# Tuning a minibinder against a restriction-modification specificity protein

The starting design was a 66-residue minibinder whose first helix lay along a helical stretch of its target, a bacterial type I restriction modification DNA specificity domain-containing protein. Every structure and binding outcome described here was computed rather than measured.

Target sequence: MKKKISQIAKIKSGYLFKEGIKSDKEGNVSVVQLKDVNDRGVLNTRDLQRIELDKTGSENFLAVGDVLLKAKTNHPVSALVTEQLPSTIATAHYFIISVKKADVLPGYLAWYLNQRPAQIYFDRNAGGTRIQVINKQLLSELEVVVPDLKTQEKIAKIYELHQREQDLVDAIKEKKHRLILAQLLSVISK

Starting binder: RIEKFELLVERFKVQAEILKVLTELAYEAGDPRAYRGFKNAYNAYKRKLRAAQKSLREQIAKEAAQ

Binder residues L7, L8, V14, I18, V21, L22 and L25 formed a nonpolar stripe facing the target from K154 to I172. Binder E3, E10, E17, E24 and E28 formed salt bridges with target lysines and an arginine, while R11 paired with target E165. Each variant was built on the best design so far, called the incumbent.

## 1. L to V at position 22

Binder L22 rested against target I158. Benchmarked against the starting design, the variant ranked about equally for predicted binding. Valine still reached I158, suggesting that a shorter side chain sufficed. The change was not kept.

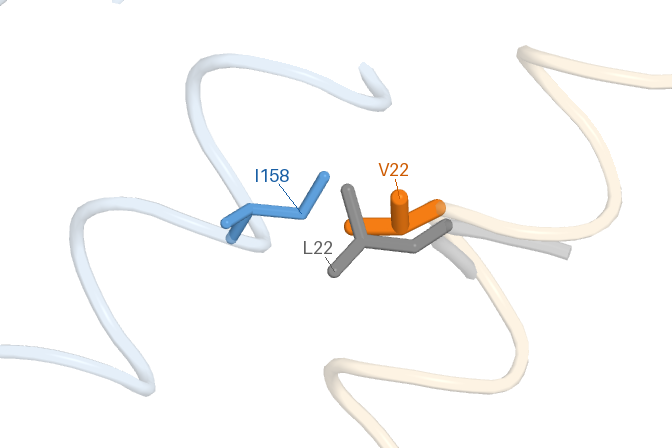
L to V at position 22 beside target I158, with the old side chain gray, the new one orange and target residues blue. These views use one predicted model apiece and draw its polar contacts as dashes; the text follows the consensus of the predictions, so the two can differ.

## 2. V to F at position 21

Binder V21 touched target K154 and I158. When the change was modeled, the complex was essentially unaffected. The ring kept I158 and traded K154 for K157 and L161, apparently without net benefit. Valine stayed.

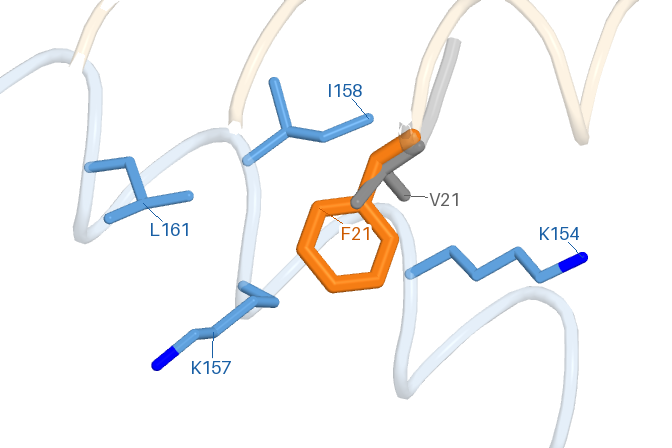
V to F at position 21, with target K154, K157, I158 and L161.

## 3. E to R at position 24 and L to Q at position 25

Binder E24 formed a salt bridge with target K154, and L25 leaned on the same lysine. This variant brought a large loss in predicted affinity and was discarded. It could not be placed reliably on the target, so its contacts were unknown. Charge repulsion near K154 and the loss of a nonpolar neighbor were both plausible causes.

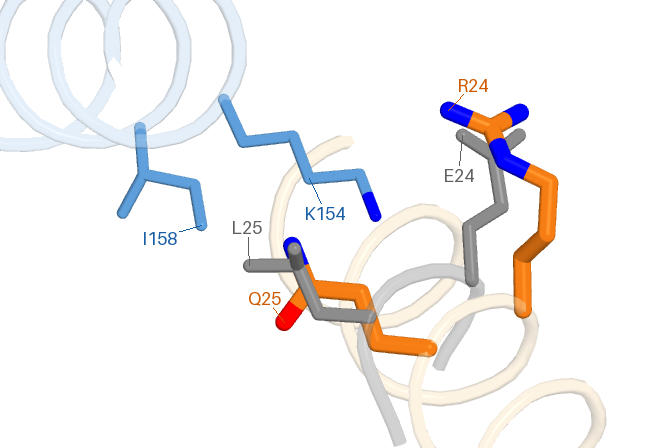
E to R at position 24 and L to Q at position 25, with target K154 and I158.

## 4. R to Y at position 11 and I to S at position 18

Binder R11 paired with target E165 and lay across L168, V169 and I172, while I18 met target L161 and H162. Introducing both changes was predicted to leave binding about the same, so the incumbent stood. Tyrosine kept arginine's neighbors without the salt bridge, serine touched only L161, and binder V14 gained target L168. A benefit at one position may have offset a cost at the other.

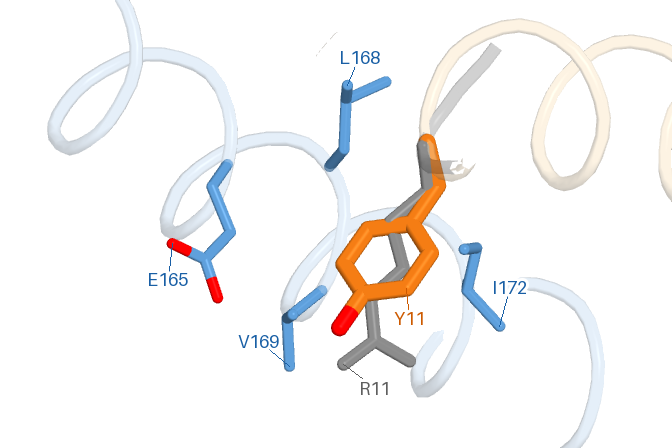
R to Y at position 11, with target E165, L168, V169 and I172.

## 5. R to L at position 11

Here binder R11, with its bridge to target E165 and its contacts with L168, V169 and I172, was replaced alone. Binding rose sharply, according to the model, and the variant became the incumbent. Leucine nestled against those same residues, and binder I18 now also reached E165. This largely nonpolar patch probably suited a compact hydrocarbon better than a flexible, charged side chain, even at the price of a salt bridge.

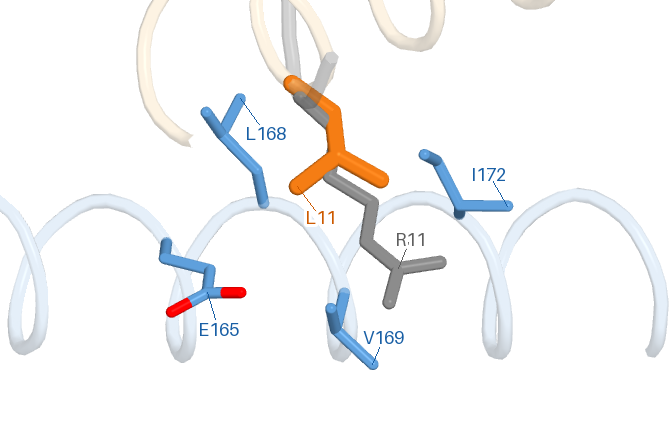
R to L at position 11, with target E165, L168, V169 and I172.

## 6. L to V at position 7 and E to R at position 10

In the new incumbent, L7 touched target A171 and I172, and E10 touched target L168. The variant ranked lower for predicted binding and was dropped. Valine lost A171, binder L11 lost I172, and arginine kept L168. Looser packing may have been responsible, or a positive charge near target R164; the changes were not tested separately.

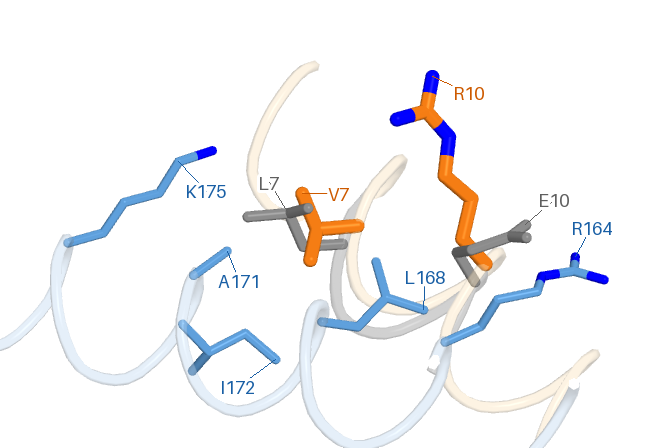
L to V at position 7 and E to R at position 10, with target R164, L168, A171, I172 and K175.

## 7. R to M at position 1 and V to L at position 21

Binder R1 sat in a loop without lasting target contact, while V21 met target K154 and I158. When the pair was modeled, the complex was stabilized, and both changes were carried forward. Methionine also found no stable partner, while leucine kept I158 and exchanged K154 for K157. Leucine's place at the interface made it the likelier contributor, though neither change was isolated.

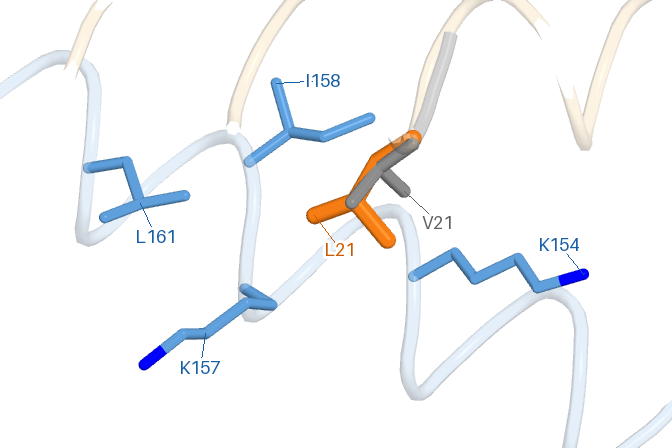
V to L at position 21, with target K154, K157, I158 and L161.

## 8. E to I at position 3

Binder E3 formed a salt bridge with target K175. The variant's predicted affinity was on a par with the incumbent's. Isoleucine lay against target I172 instead, perhaps making up for the lost charge pair. Glutamate was retained.

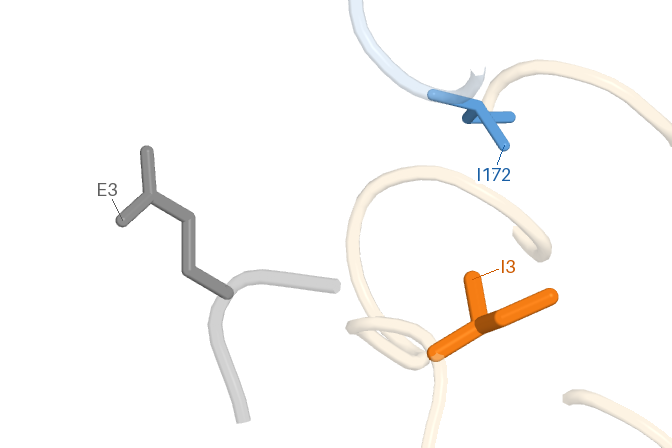
E to I at position 3 beside target I172, with the old binder laid onto the new pose.

## 9. T to I at position 23

Binder T23 lay in the first helix without consistently touching the target. Introducing isoleucine was predicted to leave binding intact. It did not engage the target either, which probably explained the tie. The incumbent stood.

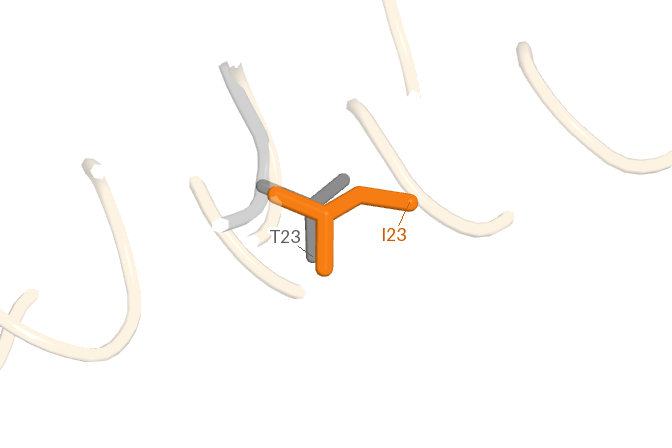
T to I at position 23, with no target residue close enough to be drawn.

## 10. E to R at position 17 and E to N at position 24

In the incumbent, E17 touched target L161, and E24 lay against target K154 in a salt bridge. With both replaced, modeled binding dropped, and neither change was kept. Arginine retained L161 but brought its positive charge near target K157, while asparagine lost hold of K154. Repulsion, lost attraction or both could have contributed.

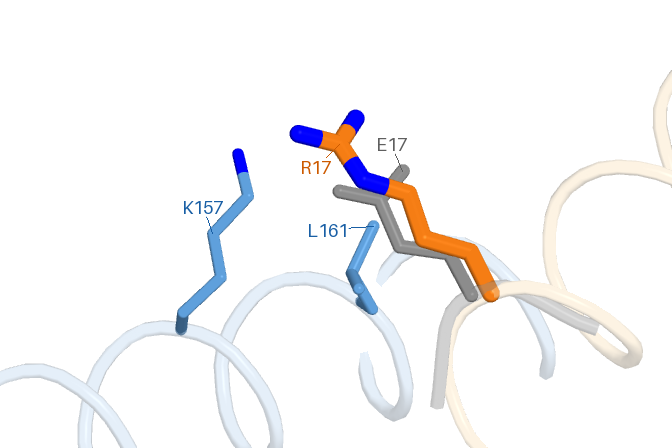
E to R at position 17, with target K157 and L161.

## 11. E to W at position 17

This time binder E17, beside target L161, was changed alone. Against the incumbent, the variant ranked about equally for predicted binding and was not adopted. Tryptophan spread over target K157 and L161, suggesting that this position had room for bulk and did not require a negative charge.

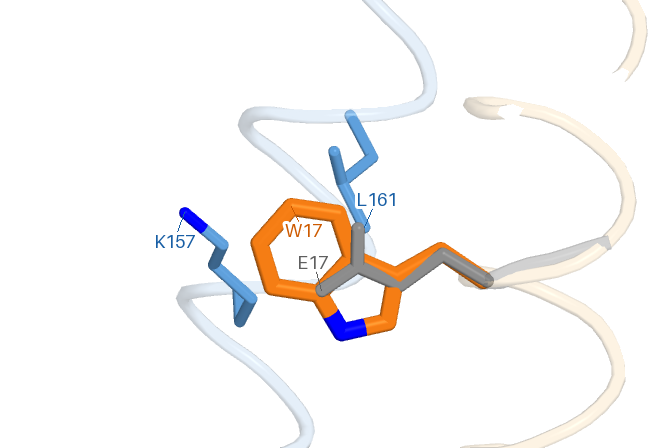
E to W at position 17, with target K157 and L161.

## 12. E to D at position 28

Binder E28 paired with target K154. When the shorter acid was modeled, the stability of the complex was little affected. Aspartate preserved that bridge, which may have been enough, although binder E10 lost its bridge to target R164. Glutamate stayed.

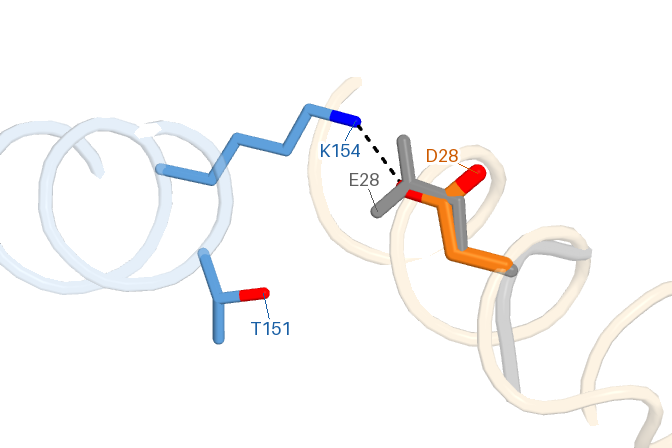
E to D at position 28, with target T151 and K154.

## 13. E to D at position 28 and A to G at position 34

Binder E28 bridged to target K154, whereas A34, in the second helix, had no regular target partner. Predicted affinity came out roughly level, leaving the incumbent in place. Aspartate again held K154, and glycine stayed out of the interface. Glycine often weakens helices, but no such cost was evident here.

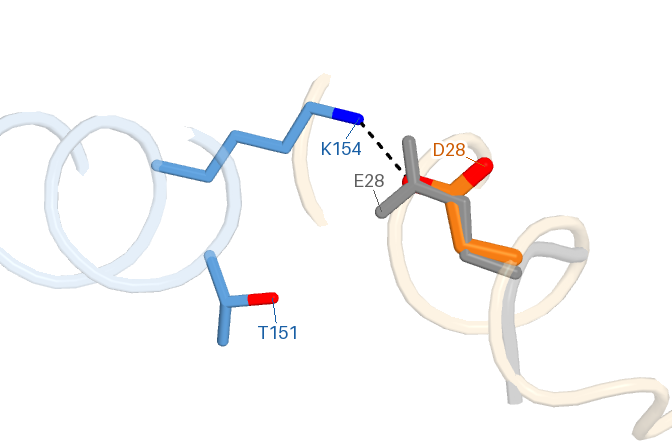
E to D at position 28, with target T151 and K154.

## 14. I to F at position 18 and L to T at position 21

Binder I18 contacted target L161, H162 and E165, and L21 contacted target K157 and I158. Introducing both changes was predicted to lower binding greatly, and they were rejected. Phenylalanine met I158 and L161, leaving H162 and E165, while threonine met K154 and I158. Binder E17 gained a bridge to K157 as E24 lost its bridge to K154. The bulky ring, the smaller polar threonine or both may have disturbed the fit between the helices.

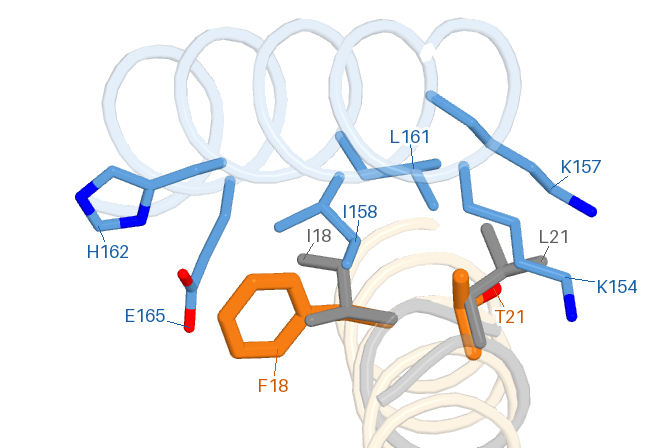
I to F at position 18 and L to T at position 21, with target K154, K157, I158, L161, H162 and E165.

## 15. L to W at positions 11 and 22

Binder L11 sat among target E165, L168, V169 and I172, and L22 touched target I158. With both tryptophans, modeled binding fell steeply, so the leucines stayed. W22 kept I158, but W11 lost L168. Binder Q15 and I18 also lost their packing against E165, and I18 left H162. One or both large rings may have wedged the helices apart.

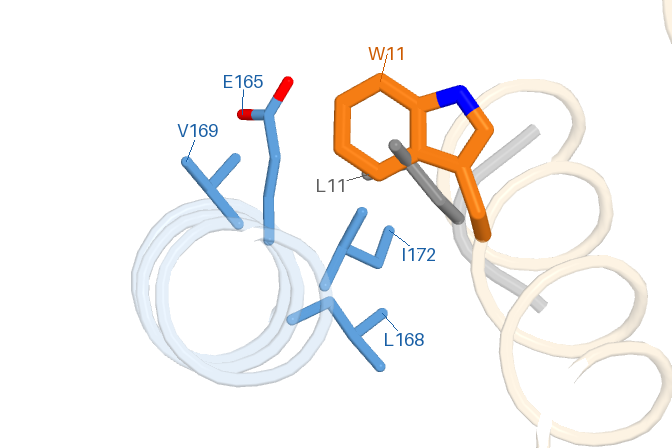
L to W at position 11, with target E165, L168, V169 and I172.

## 16. E to D at position 3

Binder E3 was paired with target K175. Benchmarked against the incumbent, the variant ranked about equally for predicted binding and was not kept. Aspartate only grazed K175, suggesting, as isoleucine had, that this bridge was dispensable.

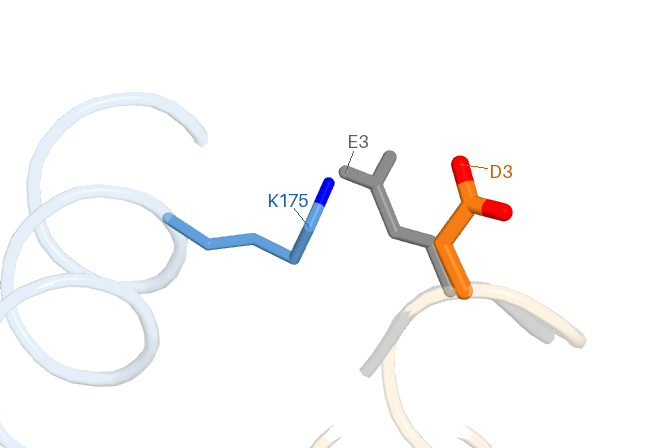
E to D at position 3, with target K175.

## The final design and what the target wants

The best design was variant 7, which carried R to M at position 1, R to L at position 11 and V to L at position 21. It ranked far above the start for predicted binding, with a confidently modeled interface.

Final binder: MIEKFELLVELFKVQAEILKLLTELAYEAGDPRAYRGFKNAYNAYKRKLRAAQKSLREQIAKEAAQ

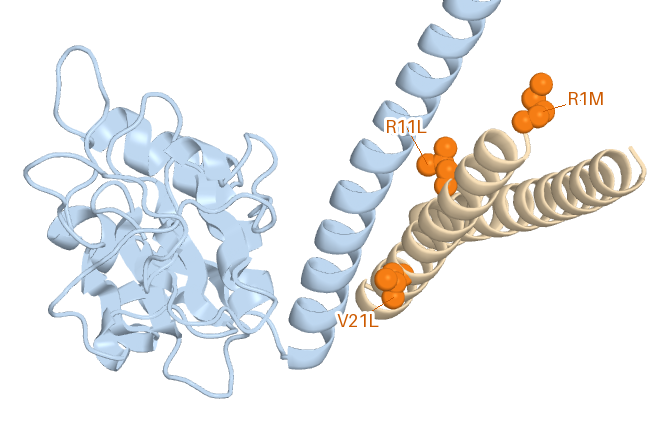
The whole final complex, with the target pale blue, the binder pale orange and side chains that differ from the start as orange spheres.

The predictions favored a helix with medium-sized nonpolar side chains at binder positions 7, 8, 11, 14, 18, 21 and 22, covering target I158, L161, L168, V169 and I172. Leucine at 11 had the clearest support. The evidence for leucine at 7 and 21 and isoleucine at 18 came from paired changes, while positions 8 and 14 were never varied.

Around target K154, the favored design kept binder E24, L25 and an acid at 28, where either length served. Positions 3 and 23 tolerated the changes tried, as did 22 with valine and 17 and 21 with aromatic rings.

The combinations to avoid, according to the predictions, included arginine at binder position 10, 17 or 24 near the target's positive charges, phenylalanine at 18 with threonine at 21, and tryptophan at both 11 and 22. Each of those losses involved two changes, so the share owed to any single residue remained uncertain.